Client: How does a nanobody grip a mostly helical surface where acidic and basic side chains lie close together, with a phenylalanine among them? The target is the Rab GTPase-activating protein tbc-8 of Caenorhabditis elegans.

Target sequence: INTKEVRRMAWPYLLGLFEWNESPESRLEQFTSQYWQDIEEWRVLEAEVRRRDEEAFRAARARKAASPVREESCDVFEDPNEPTCSQHYDRENLITLFRANLHRIDKDVERCDRNLMFFSNKDNLESLRRVMYTYVRRNLEEGYTQGMCDLLAPLLVTFEDEALTLECFSLLMLRQRGKFPQRPGMSKCLLNLRSLIQVVDPQIYALISDIDYAQALSFAFRWFLLDFKRELSYECTYKVWEVIWAAQ

Starting nanobody: EVQLVESGGRLVRTGGSLRLSCAASGFWFDWHAMGWFRQAPGKEREVVAAISMGGDYTWYADSVKGRFTISRDNAKNTVYLQMNSLKPEDTAVYYCAEDESYHEEFYTPSAYDYWGQGTQVTVSS

Computed backbone of the complex, before any changes:
Amino acid sequence: INTKEVRRMAWPYLLGLFEWNESPESRLEQFTSQYWQDIEEWRVLEAEVRRRDEEAFRAARARKAASPVREESCDVFEDPNEPTCSQHYDRENLITLFRANLHRIDKDVERCDRNLMFFSNKDNLESLRRVMYTYVRRNLEEGYTQGMCDLLAPLLVTFEDEALTLECFSLLMLRQRGKFPQRPGMSKCLLNLRSLIQVVDPQIYALISDIDYAQALSFAFRWFLLDFKRELSYECTYKVWEVIWAAQ
Amino acid sequence: EVQLVESGGRLVRTGGSLRLSCAASGFWFDWHAMGWFRQAPGKEREVVAAISMGGDYTWYADSVKGRFTISRDNAKNTVYLQMNSLKPEDTAVYYCAEDESYHEEFYTPSAYDYWGQGTQVTVSS
């Protein structure tokens, strides 16, 4: 059994998708079925997004032909208590929100780990895009945050199964949510790093102690946000992730 | 990697015609507007023509309207500029570029991150 095959078997248990005494066959079938149902649903939304993208050219052309307008065209704000036309208004809001997220995802996926042989194959980039779209559609309130593709890509490379990748990624993202800007987890990581520097190298600590810790340690922000993914090779990243996941 | 390779530039006489091509790779060509720009010696790069991702909508600078036609073939990842009734003031290096603003600012050079090396068009009197 090669290392990749062992990881495919073990990672779902380490991430908590399956209990260690669980045989997962029927659940894997359910994940795959649900995944493709989710794709069918958002493909309709994606088609509307792409239609809106095409039409945005016409709107931009019209703006350029009109002389620059000095005043901002202020839309009249809706009465907050006015009933909305729930079907059309909800759909338009959904399309607008999904469009913004798709644009962010597309930019990141086009650039994600392109030096890796796996992603030189366009079909694998499309798989990454589909999984990311599906995750974001399930989690529109969170939306896409830059760097999510960096966390998703090693899972896809390991599993080579889009549905399993999505389910494992979703659990990984639950673990990562404490590190988002409005949560104390990132501050705690940076303060712990400062305390470690104080013990390991008091001279460096003295140099940084008169500066705000978030500013002084900003170079480490990406380390903790992405669990060192951009700092390490894939093989080293796998080892670090396995340690992190096993410790939790 | 994103790559854009222009071809077809050469010397032509006033009133002549020329077709430029731009082969694209390394990105989702179908999801982006494409633009042709030109830069004459001592001048700033200016947008000449642009085309929407599906090809349904086009835009032309006033100086080239009626003479130039932009088109694209998404199956071949190629954008074209057909230039007719060429004038000496059309002499420039022509660049193709990929729009990163999702059509919102296709007429602005800052909306374009990736550029070709350019192809020289010279129109003699």
């Amino acid at each position: 059994i090669n290392t990749k095959e062992v990881r495919r078997m073990a990672w779902p248990y380490l991430l908590g998708l399956f209990e260690w005494n669980e045989s997962p066959e029927s659940r894997l079938e359910q994940f795959t079925s649900q995944y493709w149902q989710d794709i069918e649903e958002w493909r309709v939304l994606e088609a509307e997004v792409r239609r809106r993208d095409e039409e945005a050219f016409r709107a931009a052309r019209a703006r350029k032909a009109a002389s620059p307008v000095r005043e901002e065209s202020c839309d009249v704000f809706e009465d907050p208590n006015e009933p909305t036309c729930s079907q059309h208004y909800d759909r338009e809001n959904l399309i607008t929100l999904f469009r913004a997220n798709l644009h962010r995802i597309d930019k990141d996926v086009e650039r994600c780990d392109r030096n890796l042989m796996f992603f030189s194959n366009k079909d694998n980039l499309e798989s990454l895009r589909r999984v990311m779209y599906t995750y974001v559609r399930r989690n529109l309130e969170e939306g896409y945050t830059q760097g999510m593709c960096d966390l998703l890509a090693p899972l896809l490379v390991t599993f080579e199964d889009e549905a399993l990748t999505l389910e494992c990624f979703s659990l990984l993202m639950l673990r990562q949510r404490g590190k988002f800007p409005q949560r104390p987890g990132m501050s705690k990581c940076l303060l712990n790093l400062r305390s470690l520097i104080q013990v390991v190298d008091p001279q460096i600590y003295a140099l940084i102690s008169d500066i705000d810790y978030a500013q002084a340690l900003s170079f480490a922000f990406r380390w903790f946000l992405l669990d060192f993914k951009r700092e390490l090779s894939y093989e080293c990243t796998y080892k670090v992730w396995e340690v992190i996941w096993a410790a939790q | 990697e994103v790559q854009l390779v222009e071809s077809g530039g050469r010397l032509v006489r006033t009133g002549g015609s020329l077709r430029l091509s731009c082969a694209a790779s390394g990105f989702w060509f179908d999801w982006h507007a494409m633009g042709w720009f030109r830069q004459a010696p001592g001048k700033e790069r200016e947008v000449v023509a642009a085309i929407s991702m599906g090809g349904d909508y086009t835009w032309y600078a006033d100086s080239v309207k009626g003479r130039f036609t932009i088109s694209r073939d998404n199956a071949k990842n190629t954008v074209y500029l057909q230039m007719n009734s060429l004038k000496p003031e059309d002499t420039a290096v022509y660049y193709c570029a990929e729009d990163e603003s999702y059509h919102e600012e296709f007429y602005t050079p800052s909306a374009y991150d990736y550029w070709g090396q350019g192809t020289q068009v010279t129109v003699s009197s």

Consultant: It has to cover the nonpolar parts while accommodating both kinds of charge. Every structure and outcome here is computed, with nothing measured experimentally. Numbering is sequential along each chain, not by an antibody scheme.

Client: Is binding worse or better with M to W at position 53 and G to S at position 54?

Consultant: Slightly better, by prediction. In CDR2, W53 keeps methionine's packing against target R50 and E54, loses that against D53, and adds hydrogen bonds to E54 and the R50 backbone. S54 adds another to E54, although binder D56 lets go of that glutamate and Y57 loses its bond to target E55. The new bonds may explain the gain, but neither replacement is tested alone. This candidate becomes the running best.

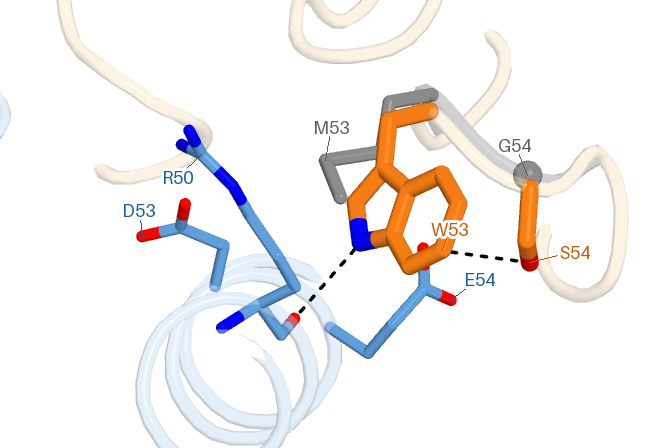
M to W at position 53 and G to S at position 54, with old side chains gray, new ones orange, and target R50, D53 and E54 blue. Each close-up shows one of several predicted models, with close polar atoms joined by dashes; a bond that most other predictions lack is treated as absent in the text.

Client: How does W to Q at position 59 change binding?

Consultant: It severely erodes predicted binding. This CDR2 tryptophan lies against target F57, R61 and K64, and with glutamine the nanobody has no reliable placement. A smaller, polar side chain probably cannot replace a broad ring against phenylalanine and the hydrocarbon stems of arginine and lysine. W59 stays.

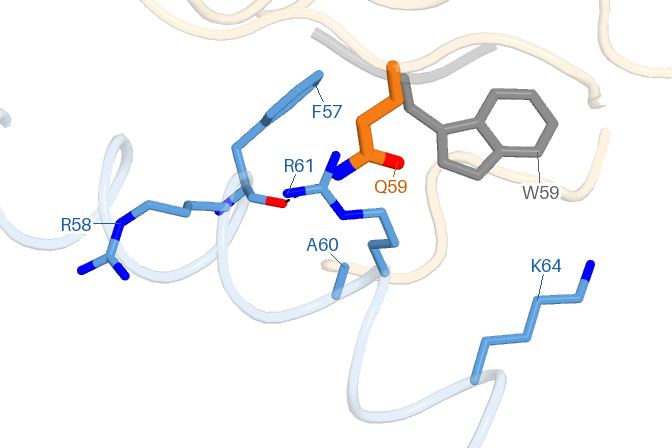
W to Q at position 59, with target F57, R61 and K64.

Client: Does H to A at binder position 103 favour binding or disfavour it?

Consultant: Neither, the prediction suggests. The CDR3 histidine rests on target D53, A56 and F57, and alanine still reaches the last two. The ring seems dispensable, but the running best is unchanged.

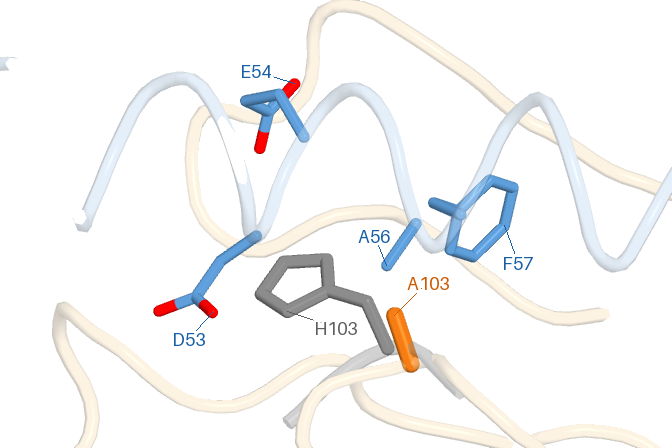
H to A at position 103, with target D53, A56 and F57.

Client: Is binding worse or better with W to M at position 53 and S to Y at position 54?

Consultant: Far worse, as modelled. W53 and S54 both hydrogen-bond to target E54, and this candidate yields no trustworthy complex. Since the starting design accommodates methionine, crowding by tyrosine is a reasonable suspicion, though unproven. Both replacements are dropped.

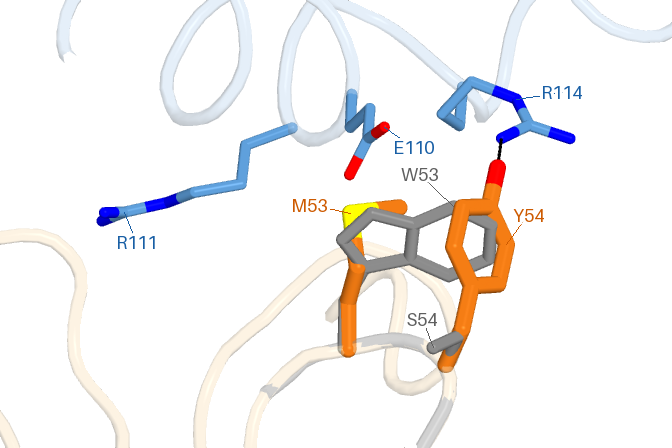
W to M at position 53 and S to Y at position 54, with the old binder laid onto the new pose near target E110, R111 and R114.

Client: What do I to F at position 51 and W to M at position 53 do to binding?

Consultant: They are predicted to weaken it greatly. I51 in CDR2 only grazes target F57, whereas W53 engages R50 and E54. The new arrangement is too uncertain to read. Phenylalanine might distort the loop while methionine forfeits tryptophan's extra bonds, but their effects cannot be separated. Neither is kept.

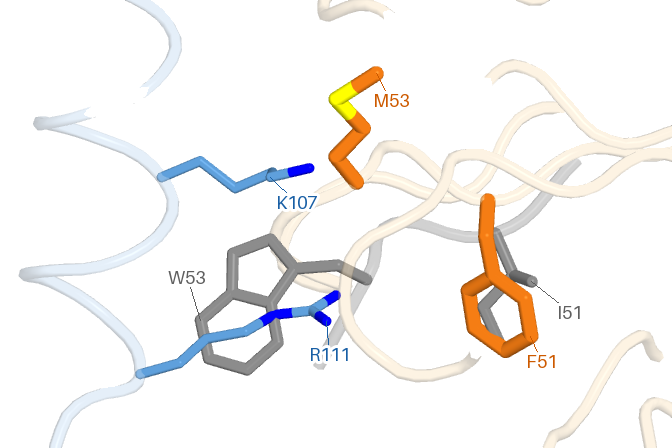
I to F at position 51 and W to M at position 53, with the old binder laid onto the new pose near target K107 and R111.

Client: Does H to G at binder position 103 favour binding or disfavour it?

Consultant: It slightly favours predicted binding. Glycine merely brushes target D53, A56 and F57, where histidine packs. Binder Y102 now settles against D53 but loses its hydrogen bond to the backbone of target H103, and binder W59 loses its packing with F57. These contacts do not clearly explain the gain; perhaps glycine's flexibility lets CDR3 sit more comfortably. G103 joins the running best.

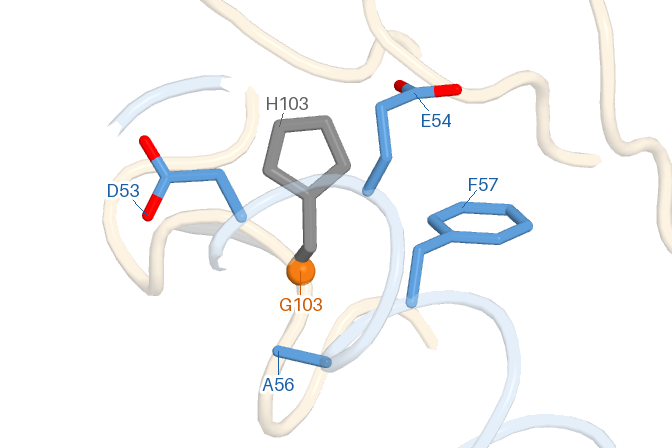
H to G at position 103, with target D53, A56 and F57.

Client: Is binding worse or better with F to N at position 27 and W to E at position 28?

Consultant: Neither; computed binding is about the same. In CDR1, F27 hardly reaches the target, while N27 meets its L125. W28 covers target V109, E110 and R129, whereas E28 forms a salt bridge with R129 but sits near the acidic D106, E110 and E126. Attraction and repulsion may cancel. The running best stands.

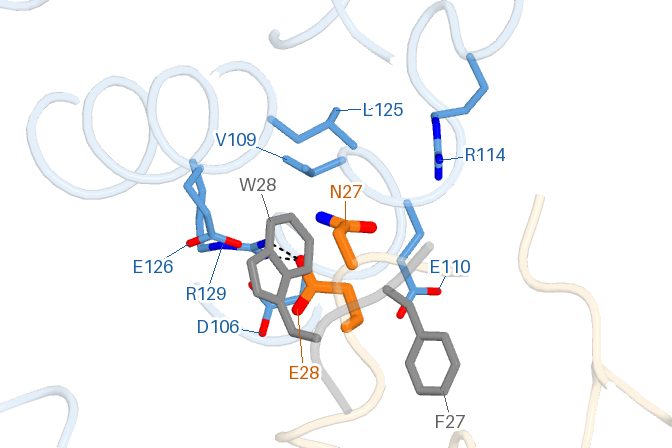
F to N at position 27 and W to E at position 28, with target D106, E110, L125, E126 and R129.

Client: How do W to K at position 28 and F to Q at position 106 change binding?

Consultant: They erode it sharply in the prediction. K28 makes only glancing contact where tryptophan packs. In CDR3, Q106 gives up phenylalanine's hold on target F57, A60 and R61. Binder D99 and S101 pick up R61, but T58 and E104 lose backbone hydrogen bonds to target R61 and R63. Lost packing at either position, or both, may be responsible. The pair is discarded.

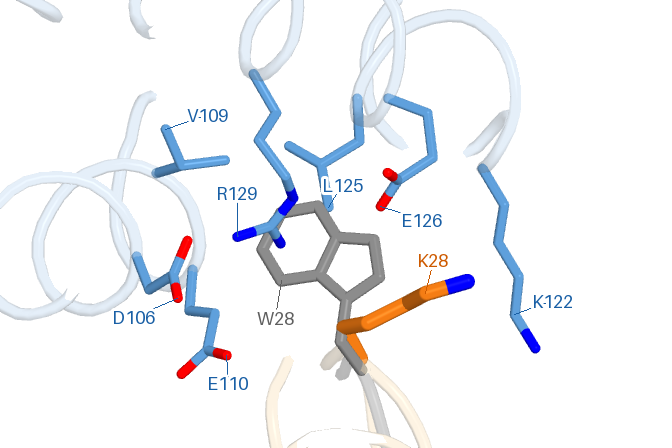
W to K at position 28, with target V109, E110, E126 and R129.

Client: Does A to R at position 50 favour binding or disfavour it?

Consultant: It strongly disfavours modelled binding. This small CDR2 alanine sits against target F57, and with arginine no dependable binding geometry emerges. There is probably no room for a long, charged side chain. A50 remains.

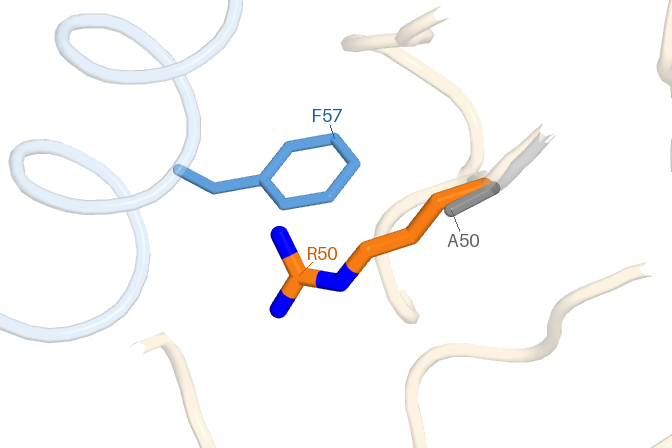
A to R at position 50, with the old binder laid onto the new pose and target F57 shown.

Client: Is binding worse or better with W to R at position 28 and E to R at position 98?

Consultant: Better, by prediction. In CDR3, E98 faces a like charge in target E110, and R98 turns that into a salt bridge. R28 gives up packing on target V109 and E110 for a salt bridge with D106, still lying against R129 despite their shared charge. Binder D30 also pairs with target R50, and W31 reaches target E46. Better charge matching plausibly explains the gain, with credit going to the pair. Both enter the running best.

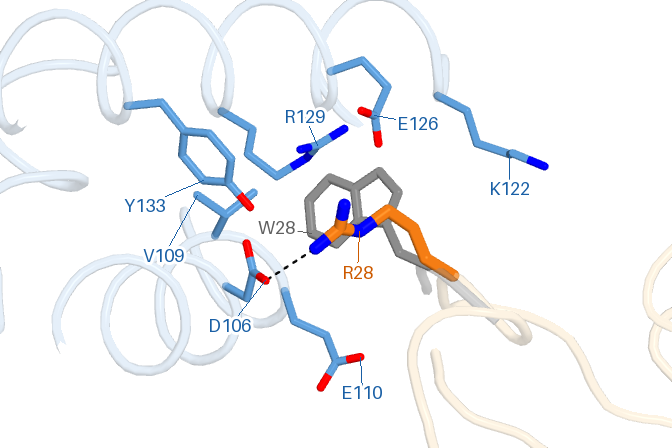
W to R at position 28, with target D106, V109, E110 and R129.

Client: What does F to E at position 106 do to binding?

Consultant: It leaves predicted binding much as it is. Packing against target F57, A60 and R61 gives way to a salt bridge with R63, and nearby backbone hydrogen bonds rearrange. The charge may compensate for the missing ring in a way neutral glutamine cannot. The running best keeps F106.

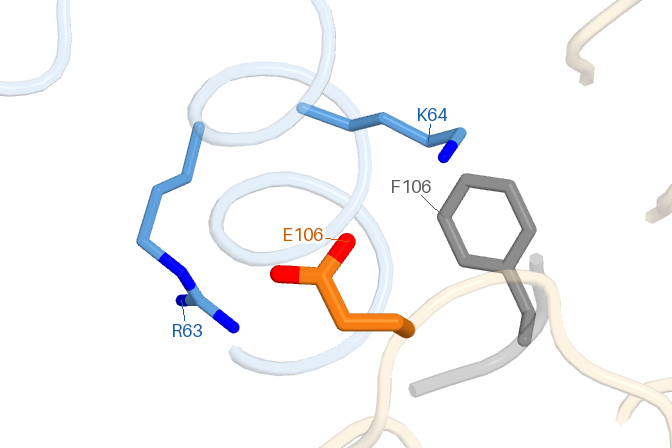
F to E at position 106, with the old binder laid onto the new pose near target R63 and K64.

Client: Does Y to H at position 102 favour binding or disfavour it?

Consultant: Neither, it seems from the computation. This CDR3 tyrosine touches target D53, H103 and K107 and hydrogen-bonds to the H103 backbone. Histidine still packs against and bonds to target H103, and adds a backbone hydrogen bond to R99, while binder E100 takes up K107. That looks like an even trade, and Y102 stays.

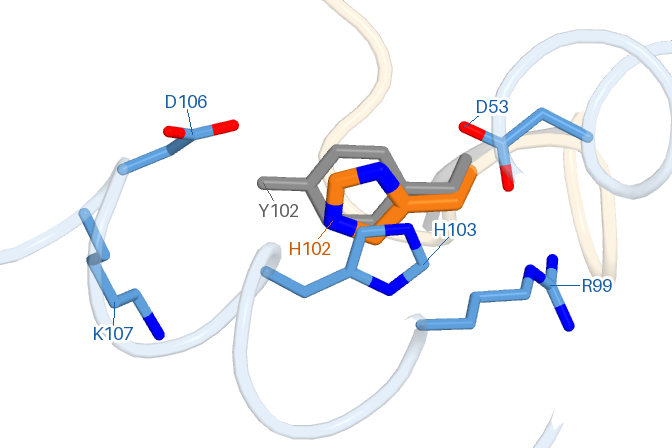
Y to H at position 102, with target D53, R99, H103 and K107.

Client: Is binding worse or better with S to M at position 52?

Consultant: Far worse, as predicted. S52 in CDR2 hydrogen-bonds to target E54 while tucked against F57, and the methionine candidate cannot be placed with confidence. Its side chain lacks the hydroxyl and is probably too long for the space. It is not adopted.

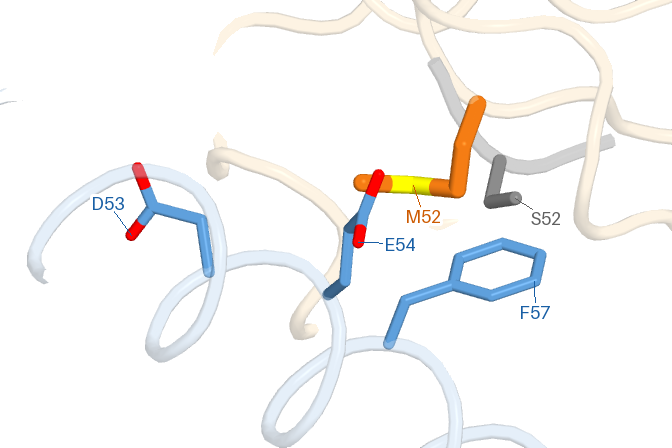
S to M at position 52, with target D53, E54 and F57.

Client: How do S to T at position 52 and R to E at position 98 change binding?

Consultant: Expected binding falls steeply. The running best uses S52 against target E54 and F57, and R98 against E110; this candidate has no credible pose to compare. Threonine keeps a hydroxyl but adds a methyl that may crowd the site, while glutamate removes the salt bridge. Earlier designs tolerate E98, which casts suspicion on threonine without isolating it. Neither is carried forward.

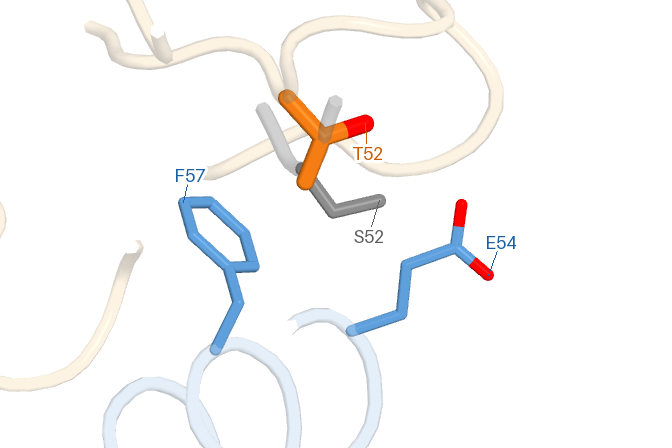
S to T at position 52, with target E54 and F57.

Client: Which design ranks highest overall?

Consultant: The one carrying R28, W53, S54, R98 and G103, which is predicted to bind far better than the start.

Its sequence: EVQLVESGGRLVRTGGSLRLSCAASGFRFDWHAMGWFRQAPGKEREVVAAISWSGDYTWYADSVKGRFTISRDNAKNTVYLQMNSLKPEDTAVYYCARDESYGEEFYTPSAYDYWGQGTQVTVSS

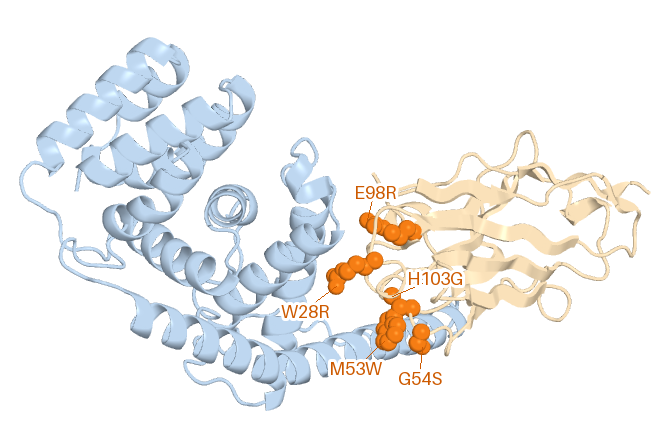
The whole final complex, with the target pale blue, the binder pale orange, and side chains that differ from the start as orange spheres.

Client: What does this target want from a binder?

Consultant: The predictions favour a CDR2 fitted closely around target E54 and F57: small A50 and S52, hydrogen-bonding W53 and S54 as a pair, and a broad W59 ring against target R61 and K64. They also favour arginines together at binder positions 28 and 98, facing target D106 and E110.

Elsewhere CDR3 is more forgiving. Glycine has a slight edge at 103, tyrosine or histidine serves at 102, and 106 accepts either phenylalanine for packing or glutamate for a salt bridge.

They argue against long side chains at binder positions 50 and 52, and against glutamine at 59. F51, T52, Y54, K28 and Q106 also warrant caution, though each appears only in a paired replacement.